# A three-helix minibinder against NTP pyrophosphohydrolase

The target is NTP pyrophosphohydrolase from Streptococcus.

Target: MTELWDAYDENRQLIPGKTIVRETFSTADDFHLVVEVLLLHEDNAVLFMHRSSEKEIFPGYYEATAGGSVLQGEDSETAVRRELKEETGLEAGRLQLLFQYSDPQYHSHFDHYLARTGADKDQVRYQKGETDGHIWVAPEDLADFLEKEDVLPANVTELKILFDLK

Starting binder: MKEKRKELIEEFLKAYKEAEKKFFSGDFDDPDEKKRFFFYLGIMLFFAKGSFKGDKKILKDFIEYFKEFAE

Modelled complex:
């Protein structure tokens, strides 16, 4: 199935009627929109997915964010919910847009979210070849987890900020 | 191949650790440096999802950026 993205200009404005085929992204002149989402449970536990040992970058690391490109005809919040469901099996409840940024080098606009879920913690599902485990880490255990385990560095810094860790 | 990528990841982690120390020190000449740090964090998360096929050049670009940021 061919994945299509709406095209955006450098100012984050949709270019009417124009799409990007995923396979041509590296040669595209127009921007696409990407969403990233950090997931907390309603009790503030952080979900970490364990990356498969077969991943090319950071194999076997824990990651706390889901995300991906916004599809043709999709808005940012819809994409966040879809990516979370696909990558973790969980439904997001409340969403909060934390910040936006853009990368002209890779022709990408980013929307970075925080999501909370009331879903049963045991409902986590893995994508074959992408993830093979998970852990929910309560706030009181987070500093030790970040110190002892291999976690994507961006998630380490983000979580230190969010939870005011030293 | 795996050994060389492992060495690049280790070099990246070292550079990132120094950049993180500077970030939390709060000692910036230019407030836009903080924004650029967040920018590279976000791109790193997106790259890690594999939207680009694994590319050692991107990892080397991150190493260079974080070394410069830590200086």
């Amino acid at each position: 199935m061919t994945e299509l993205w709406d095209a955006y200009d450098e100012n984050r404005q949709l270019i009417p009627g124009k799409t990007i085929v995923r396979e041509t992204f590296s040669t595209a002149d127009d921007f696409h929109l990407v969403v990233e989402v950090l997931l907390l449970h309603e009790d503030n536990a952080v979900l970490f997915m364990h990356r498969s040992s077969e991943k090319e970058i950071f194999p076997g690391y824990y990651e706390a964010t889901a995300g991906g490109s916004v599809l043709q005809g999709e808005d940012s919040e819809t994409a966040v919910r879809r990516e979370l469901k696909e990558e973790t099996g969980l439904e997001a409840g409340r969403l909060q847009l934390l910040f936006q940024y853009s990368d002209p080098q890779y022709h990408s606009h980013f929307d970075h979210y925080l999501a909370r879920t009331g879903a049963d913690k045991d409902q986590v599902r893995y994508q074959k070849g992408e993830t093979d485990g998970h852990i929910w880490v309560a706030p009181e255990d987070l500093a030790d987890f970040l110190e002892k385990e291999d976690v994507l560095p961006a998630n380490v810094t983000e979580l230190k900020i969010l939870f005011d860790l030293k | 191949m795996k050994e060389k990528r492992k060495e690049l990841i280790e070099e990246f982690l070292k550079a990132y650790k120094e950049a993180e120390k500077k970030f939390f020190s709060g000692d910036f000449d230019d407030p836009d440096e903080k924004k650029r740090f967040f920018f590279y964090l976000g791109i790193m998360l997106f790259f890690a999802k594999g939207s680009f096929k694994g590319d050692k050049k991107i990892l080397k670009d991150f190493i260079e950026y974080f070394k410069e940021f830590a200086e």

The structures and the direction of every binding change here are computed, and none has been confirmed by measurement.

## The facing sides of helices 1 and 2

The starting design is the first running best. A variant carries Tyr16Arg on helix 1 and Leu45Phe on helix 2. Tyr16 packs on target Pro153 and hydrogen-bonds to that residue's backbone and to Thr157; Leu45 packs on target Glu36 and Ala154. What happens to binding?

Prediction: binding is predicted to weaken greatly, so the running best stands. The model finds no placement it trusts, leaving no new contacts to read. Arginine brings a positive charge where an aromatic ring sat, a possible cause, but the pair cannot be separated.

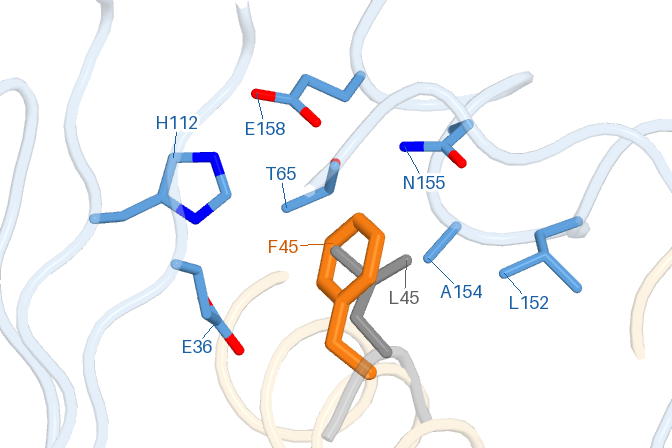
Close-up of Leu45Phe with target residues including Glu36, Thr65, His112 and Ala154; the old side chain is gray, the new one orange and the target's residues blue. Each close-up shows one of several predicted models, with close polar atoms joined by dashes; the discussion ignores those that don't recur across predictions.

The next variant joins Leu13Ala to Leu45Phe. Leu13, on helix 1, packs on target Phe58 and Pro153. Can a larger side chain at 45 make up for a smaller one at 13?

Prediction: the variant is disfavored by the calculation and is not kept. Phe45 does spread over target Glu36, Thr65, His112, Ala154 and Asn155, but Ala13 only grazes Tyr61. The likely loss is greasy surface at Phe58 and Pro153, though neither change was tried alone.

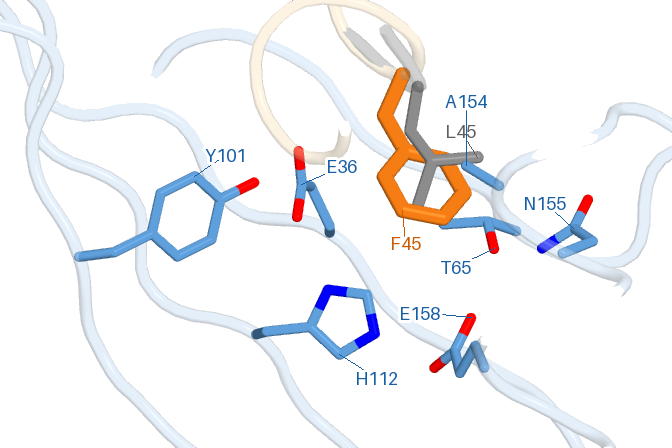
Close-up of Leu45Phe with target residues including Glu36, Thr65, His112 and Asn155.

## Helix 3 and the length of helix 1

Now Arg5Gly on helix 1 is paired with Ile58Pro on helix 3. Arg5 makes only slight contact with target Glu56, while Ile58 packs on target Tyr106. Does the pair help or hurt?

Prediction: predicted affinity increases, and both changes carry forward in the new running best. Pro58 still packs on Tyr106, and Gly5 touches nothing steadily. Nearby, binder Lys56 now forms a salt bridge with target Glu56 and packs on Ile57. That pairing of opposite charges may contribute, but credit cannot be divided between the changes.

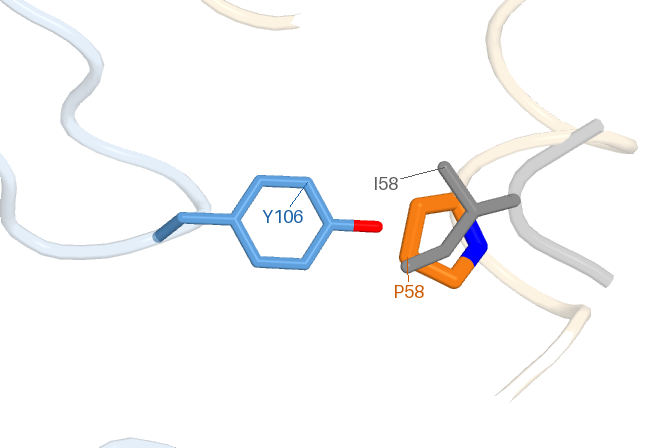
Close-up of Ile58Pro with target residue Tyr106.

Phe12Ala and Glu20Met come next, both on helix 1. Phe12 packs on target Phe58 and Pro153. Glu20 hydrogen-bonds to target Thr157 and forms a salt bridge with Lys160. How much do these two side chains matter?

Prediction: the variant is computed to be strongly unfavorable, and it is dropped. No reliable placement emerges. Alanine removes an aromatic ring and methionine removes a negative charge facing a lysine; either loss, or both, could be responsible.

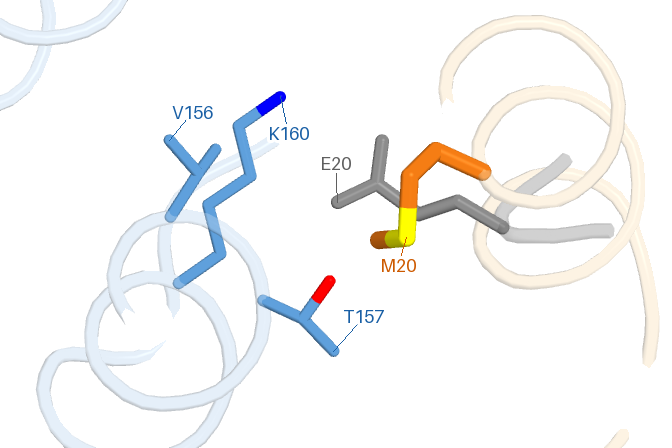
Close-up of Glu20Met with target residues Val156, Thr157 and Lys160.

Another helix 1 pair is Ile9Val with Tyr16Lys. Ile9 packs on target Phe58, and Tyr16 has the same Pro153 and Thr157 contacts as before. Is lysine a workable stand-in for tyrosine?

Prediction: binding is predicted to weaken greatly, and the running best is unchanged. Again the model settles on no dependable pose. Lysine lacks the aromatic ring that packs on proline, a plausible reason, although Ile9Val may also play a part.

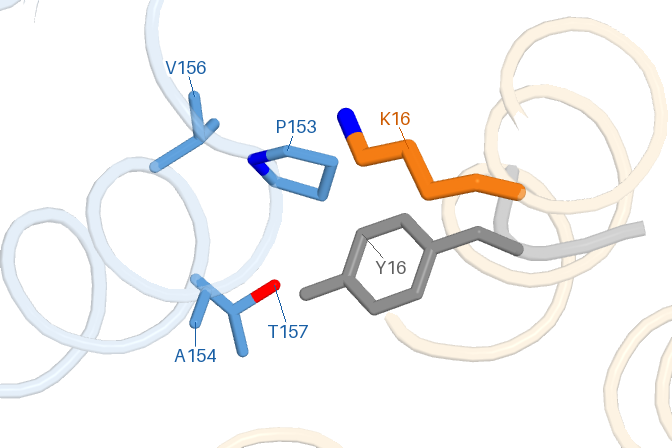
Close-up of Tyr16Lys with target residues Pro153, Ala154, Val156 and Thr157.

## Helix 2 over the target's strands

This variant has Met1Leu at the binder's start and Gly42Leu in helix 2. Met1 has no steady contact. Gly42, with no side chain to offer, lies lightly against target Glu36, Tyr101 and Phe110. Is there room for leucine?

Prediction: the variant is favored by the calculation, and both changes join the running best. Leu42 packs on target Phe99 and Tyr101, while Leu1 just brushes Glu56. The likely gain is greasy contact with two aromatic rings, though Met1Leu was not tested separately. It comes even as Tyr16 and Glu20 lose their modelled hydrogen bonds to the target.

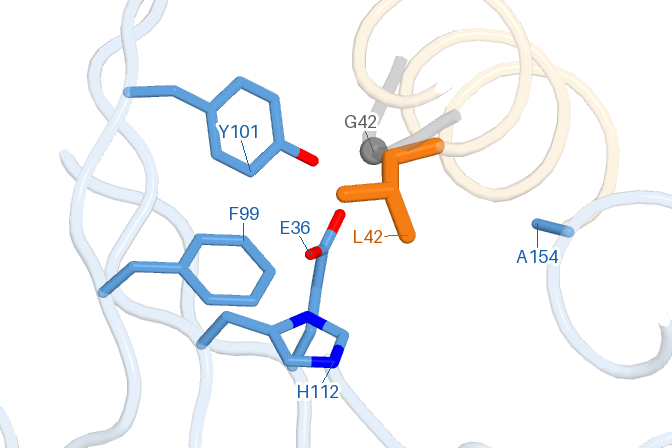
Close-up of Gly42Leu with target residues including Glu36, Phe99, Tyr101 and His112.

Tyr16Leu and Ala48Val are made together. In the running best, Tyr16 now only packs on target Pro153. Ala48, on helix 2, packs on target Phe58, and its backbone hydrogen-bonds to Arg51. Will two greasy replacements serve?

Prediction: predicted affinity decreases sharply, and neither change is kept. Leu16 still packs on Pro153, and Val48 touches Ile57 and Phe58, but the Arg51 hydrogen bond is gone. Binder Phe12 and Leu13 also leave Pro153, and Glu20 loses its salt bridge with Lys160. These losses fit the result without showing which change causes it.

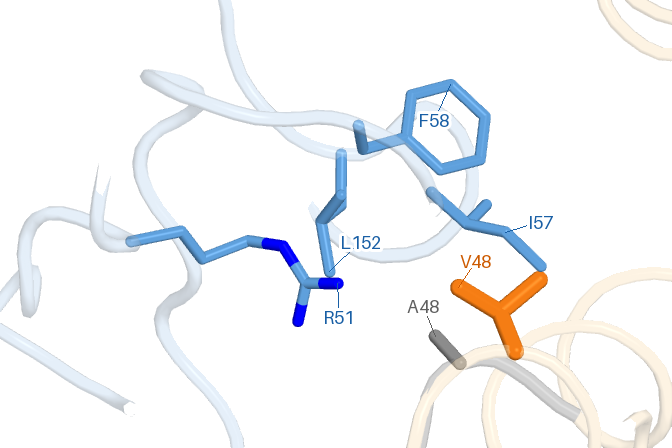
Close-up of Ala48Val with target residues Arg51, Ile57, Phe58 and Leu152.

## Phe23 and the loop after helix 2

Phe23Arg, on helix 1, is combined with Pro58Val on helix 3. Phe23 packs on target Thr157 and Ile161; Pro58 packs on Tyr106, with a backbone hydrogen bond to it. What does the calculation make of the swap?

Prediction: it is computed to be strongly unfavorable, so the running best remains. No confident arrangement results. A charged arginine is a poor match for greasy Ile161, which may be part of the answer.

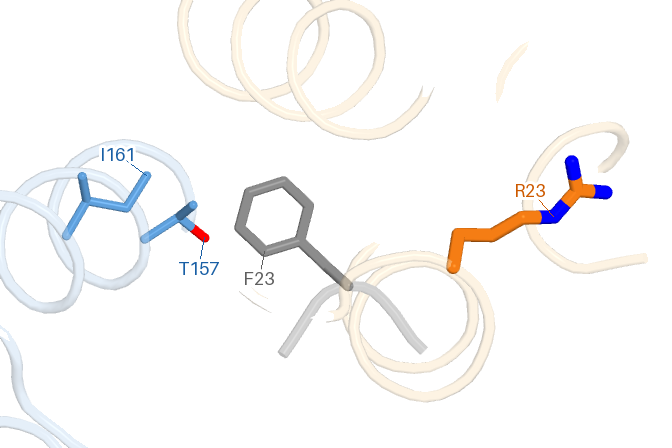
Close-up of Phe23Arg, laid onto the earlier design's pose, with target residues Thr157 and Ile161.

Here Phe23Val stands alone, replacing the ring that packs on target Thr157 and Ile161 with a smaller greasy group. Is greasiness enough?

Prediction: binding is predicted to weaken, and phenylalanine stays. Val23 makes no steady contact, probably because it is too small to fill the space. Tyr16 regains its hydrogen bonds to Thr157 and the Pro153 backbone, yet this does not rescue the variant.

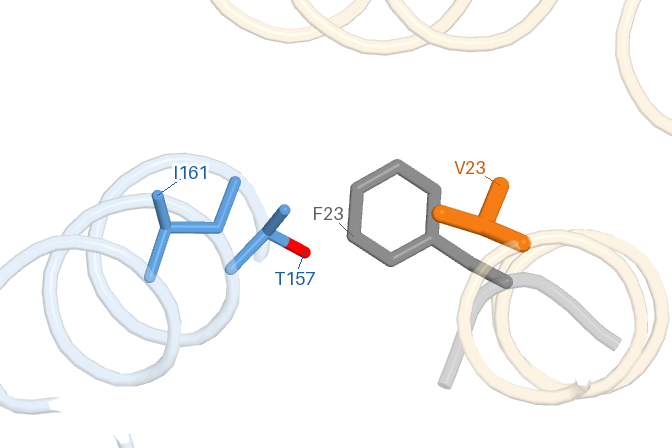
Close-up of Phe23Val with target residues Thr157 and Ile161.

Ser51Arg is a single change in the loop after helix 2, where serine has no steady contact. Does a long, charged side chain find something useful?

Prediction: predicted affinity is essentially unchanged, so serine is retained. Arg51 packs on target Phe25, forms a salt bridge with Asp103 and hydrogen-bonds to Ser108. Why these additions bring no gain is not evident from the contacts.

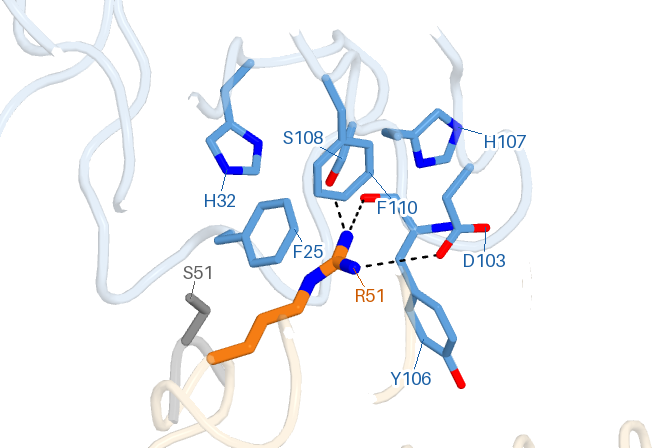
Close-up of Ser51Arg with target residues including Phe25, Asp103, Tyr106 and Ser108.

## Greasy and aromatic positions on helices 1 and 2

Ile9Thr and Phe24His both fall on helix 1. Ile9 packs on target Ile57 and Phe58, and Phe24 on Thr157 and Lys160. Can more polar side chains hold these places?

Prediction: binding is predicted to weaken greatly, and the variant is set aside. Thr9 hydrogen-bonds to the backbone of Phe58 and packs on Phe58 and Tyr61, but His24 has no steady contact. Glu20 also loses its salt bridge with Lys160. Reduced greasy packing is a reasonable inference, with the two changes unseparated.

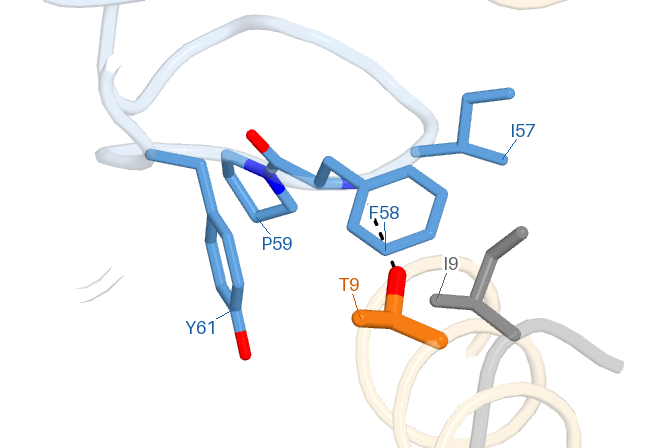
Close-up of Ile9Thr with target residues Ile57, Phe58, Pro59 and Tyr61.

Phe39Val trims a helix 2 side chain that packs on target Phe99 and Tyr101. Does this ring matter as much as its contacts suggest?

Prediction: the calculation sees no real difference, and phenylalanine stays. Val39 keeps Tyr101 but gives up Phe99. The remaining greasy contact may be sufficient here.

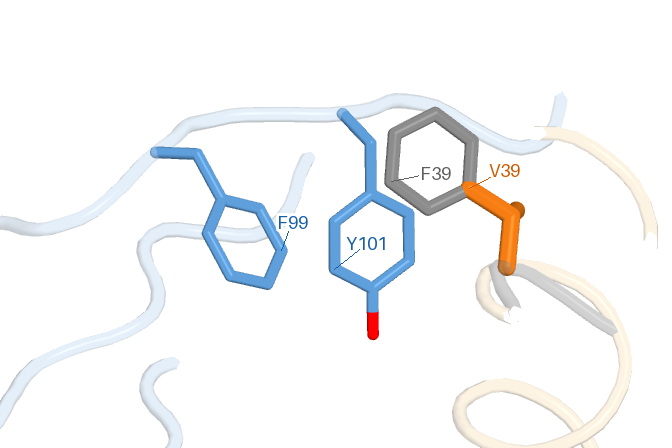
Close-up of Phe39Val with target residues Phe99 and Tyr101.

Phe24Tyr adds a hydroxyl to the ring that packs on target Thr157 and Lys160. Is the extra polarity welcome?

Prediction: binding is predicted to hold level, so the change is not adopted. Tyr24 stays on Lys160 but no longer packs on Thr157. Keeping an aromatic ring probably explains the tolerance.

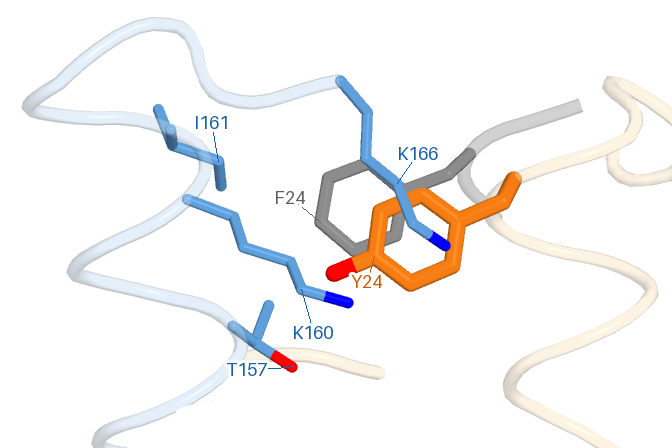
Close-up of Phe24Tyr with target residues Thr157, Lys160, Ile161 and Lys166.

Phe46Asn puts a small polar side chain on helix 2 in place of a ring that packs on target His32, Val34 and Phe110. What does losing that ring do?

Prediction: the variant is predicted to strengthen binding, and Asn46 enters the running best. It touches only Phe110. Elsewhere, Tyr16 again hydrogen-bonds to Thr157 and the Pro153 backbone, and Glu20 to Thr157. Those bonds may help, but the contacts do not fully explain the gain.

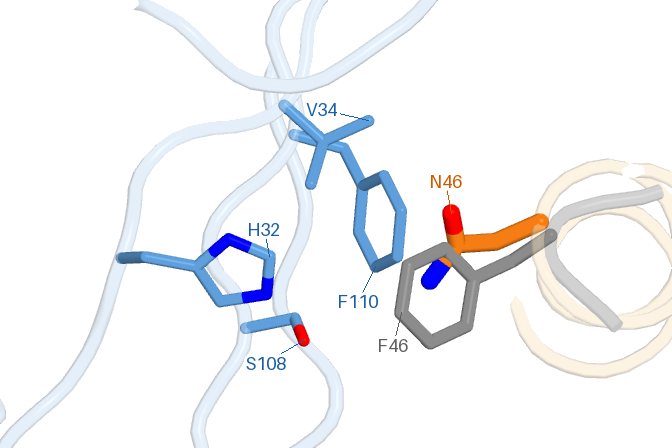
Close-up of Phe46Asn with target residues His32, Val34, Ser108 and Phe110.

## The end of helix 2, its loop, and Phe23

Phe47Val is paired with Ser51Arg. Phe47 packs on target Ile57, and Ser51 has no steady contact. Do the two changes add up to anything?

Prediction: predicted affinity stays about the same, and neither change is taken up. Val47 scarcely reaches Ile57, while Arg51 packs on Phe25 and hydrogen-bonds to Ser108. Both may be neutral, or a small loss may offset a small gain.

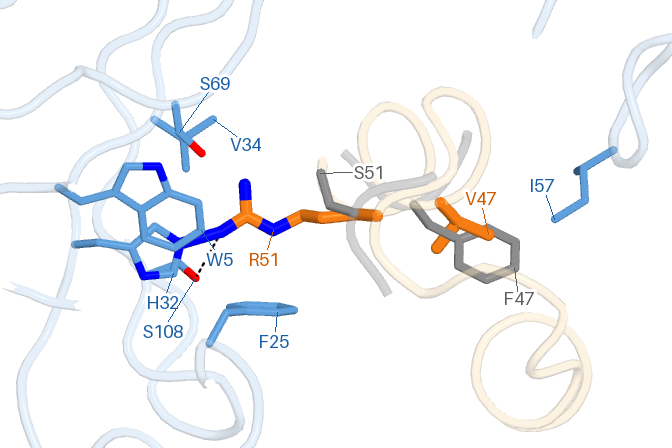
Close-up of Ser51Arg and Phe47Val with target residues including Phe25, His32, Ile57 and Ser108.

Lys4Glu and Phe23Ile are both on helix 1. Lys4 has no steady contact; Phe23 packs on target Thr157 and Ile161. Does isoleucine suit position 23?

Prediction: the variant is strongly disfavored by the calculation, and the running best stands. Neither Glu4 nor Ile23 makes steady contact, and Glu20 loses its hydrogen bond to Thr157. Isoleucine, like valine, lacks the aromatic ring, the likelier reason, though the charge reversal at position 4 is not ruled out.

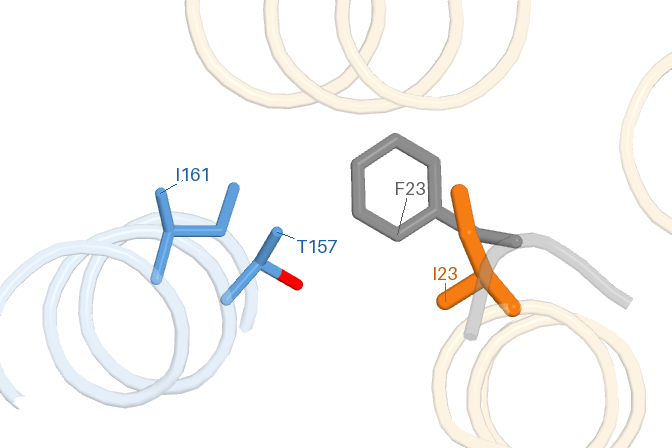
Close-up of Phe23Ile with target residues Thr157 and Ile161.

## The whole interface

The overall best is the variant carrying Met1Leu, Arg5Gly, Gly42Leu, Phe46Asn and Ile58Pro, computed to bind far better than the starting design.

Final binder: LKEKGKELIEEFLKAYKEAEKKFFSGDFDDPDEKKRFFFYLLIMLNFAKGSFKGDKKPLKDFIEYFKEFAE

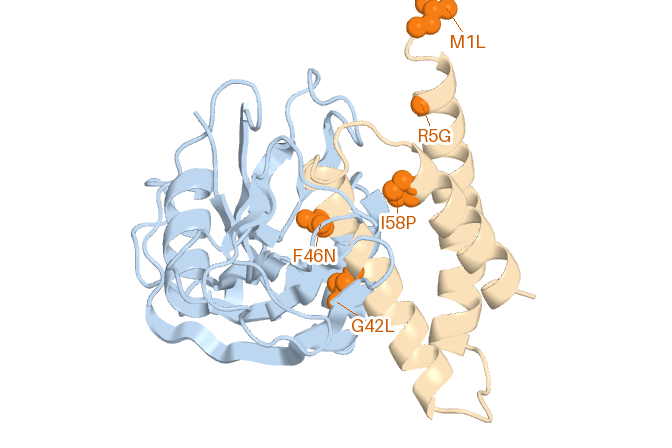
The whole final complex, target pale blue and binder pale orange, with the side chains that differ from the start as orange spheres.

## What this target wants from a binder

The predictions favor a greasy, aromatic helix 1 against target Phe58, Pro153, Thr157 and Ile161. Phe23 is the clearest case: valine alone weakens predicted binding, and variants with isoleucine or arginine fare worse still. Position 24 accepts tyrosine as well as phenylalanine. Tyr16 looks important, since variants with arginine, lysine or leucine there all fall far behind, but each carried a second change. Similar doubt covers Ile9, Phe12, Leu13 and Glu20, whose replacements appeared only in losing pairs; keeping them is the cautious choice, with Glu20's negative charge facing Lys160.

On helix 2, leucine at 42 suits Phe99 and Tyr101, with some credit possibly due to Met1Leu. Asparagine at 46 is favored on its own evidence, so more greasy surface is not always better. Position 39 tolerates valine. Lys49, never varied, forms modelled salt bridges with target Glu63 and Glu87, a sensible match of charge.

Proline at 58 keeps its contact with Tyr106, though its benefit was seen only alongside Arg5Gly. What to avoid, on these predictions, is shrinking or charging position 23, and assuming that added contacts mean added affinity: Arg51 gains several and improves nothing.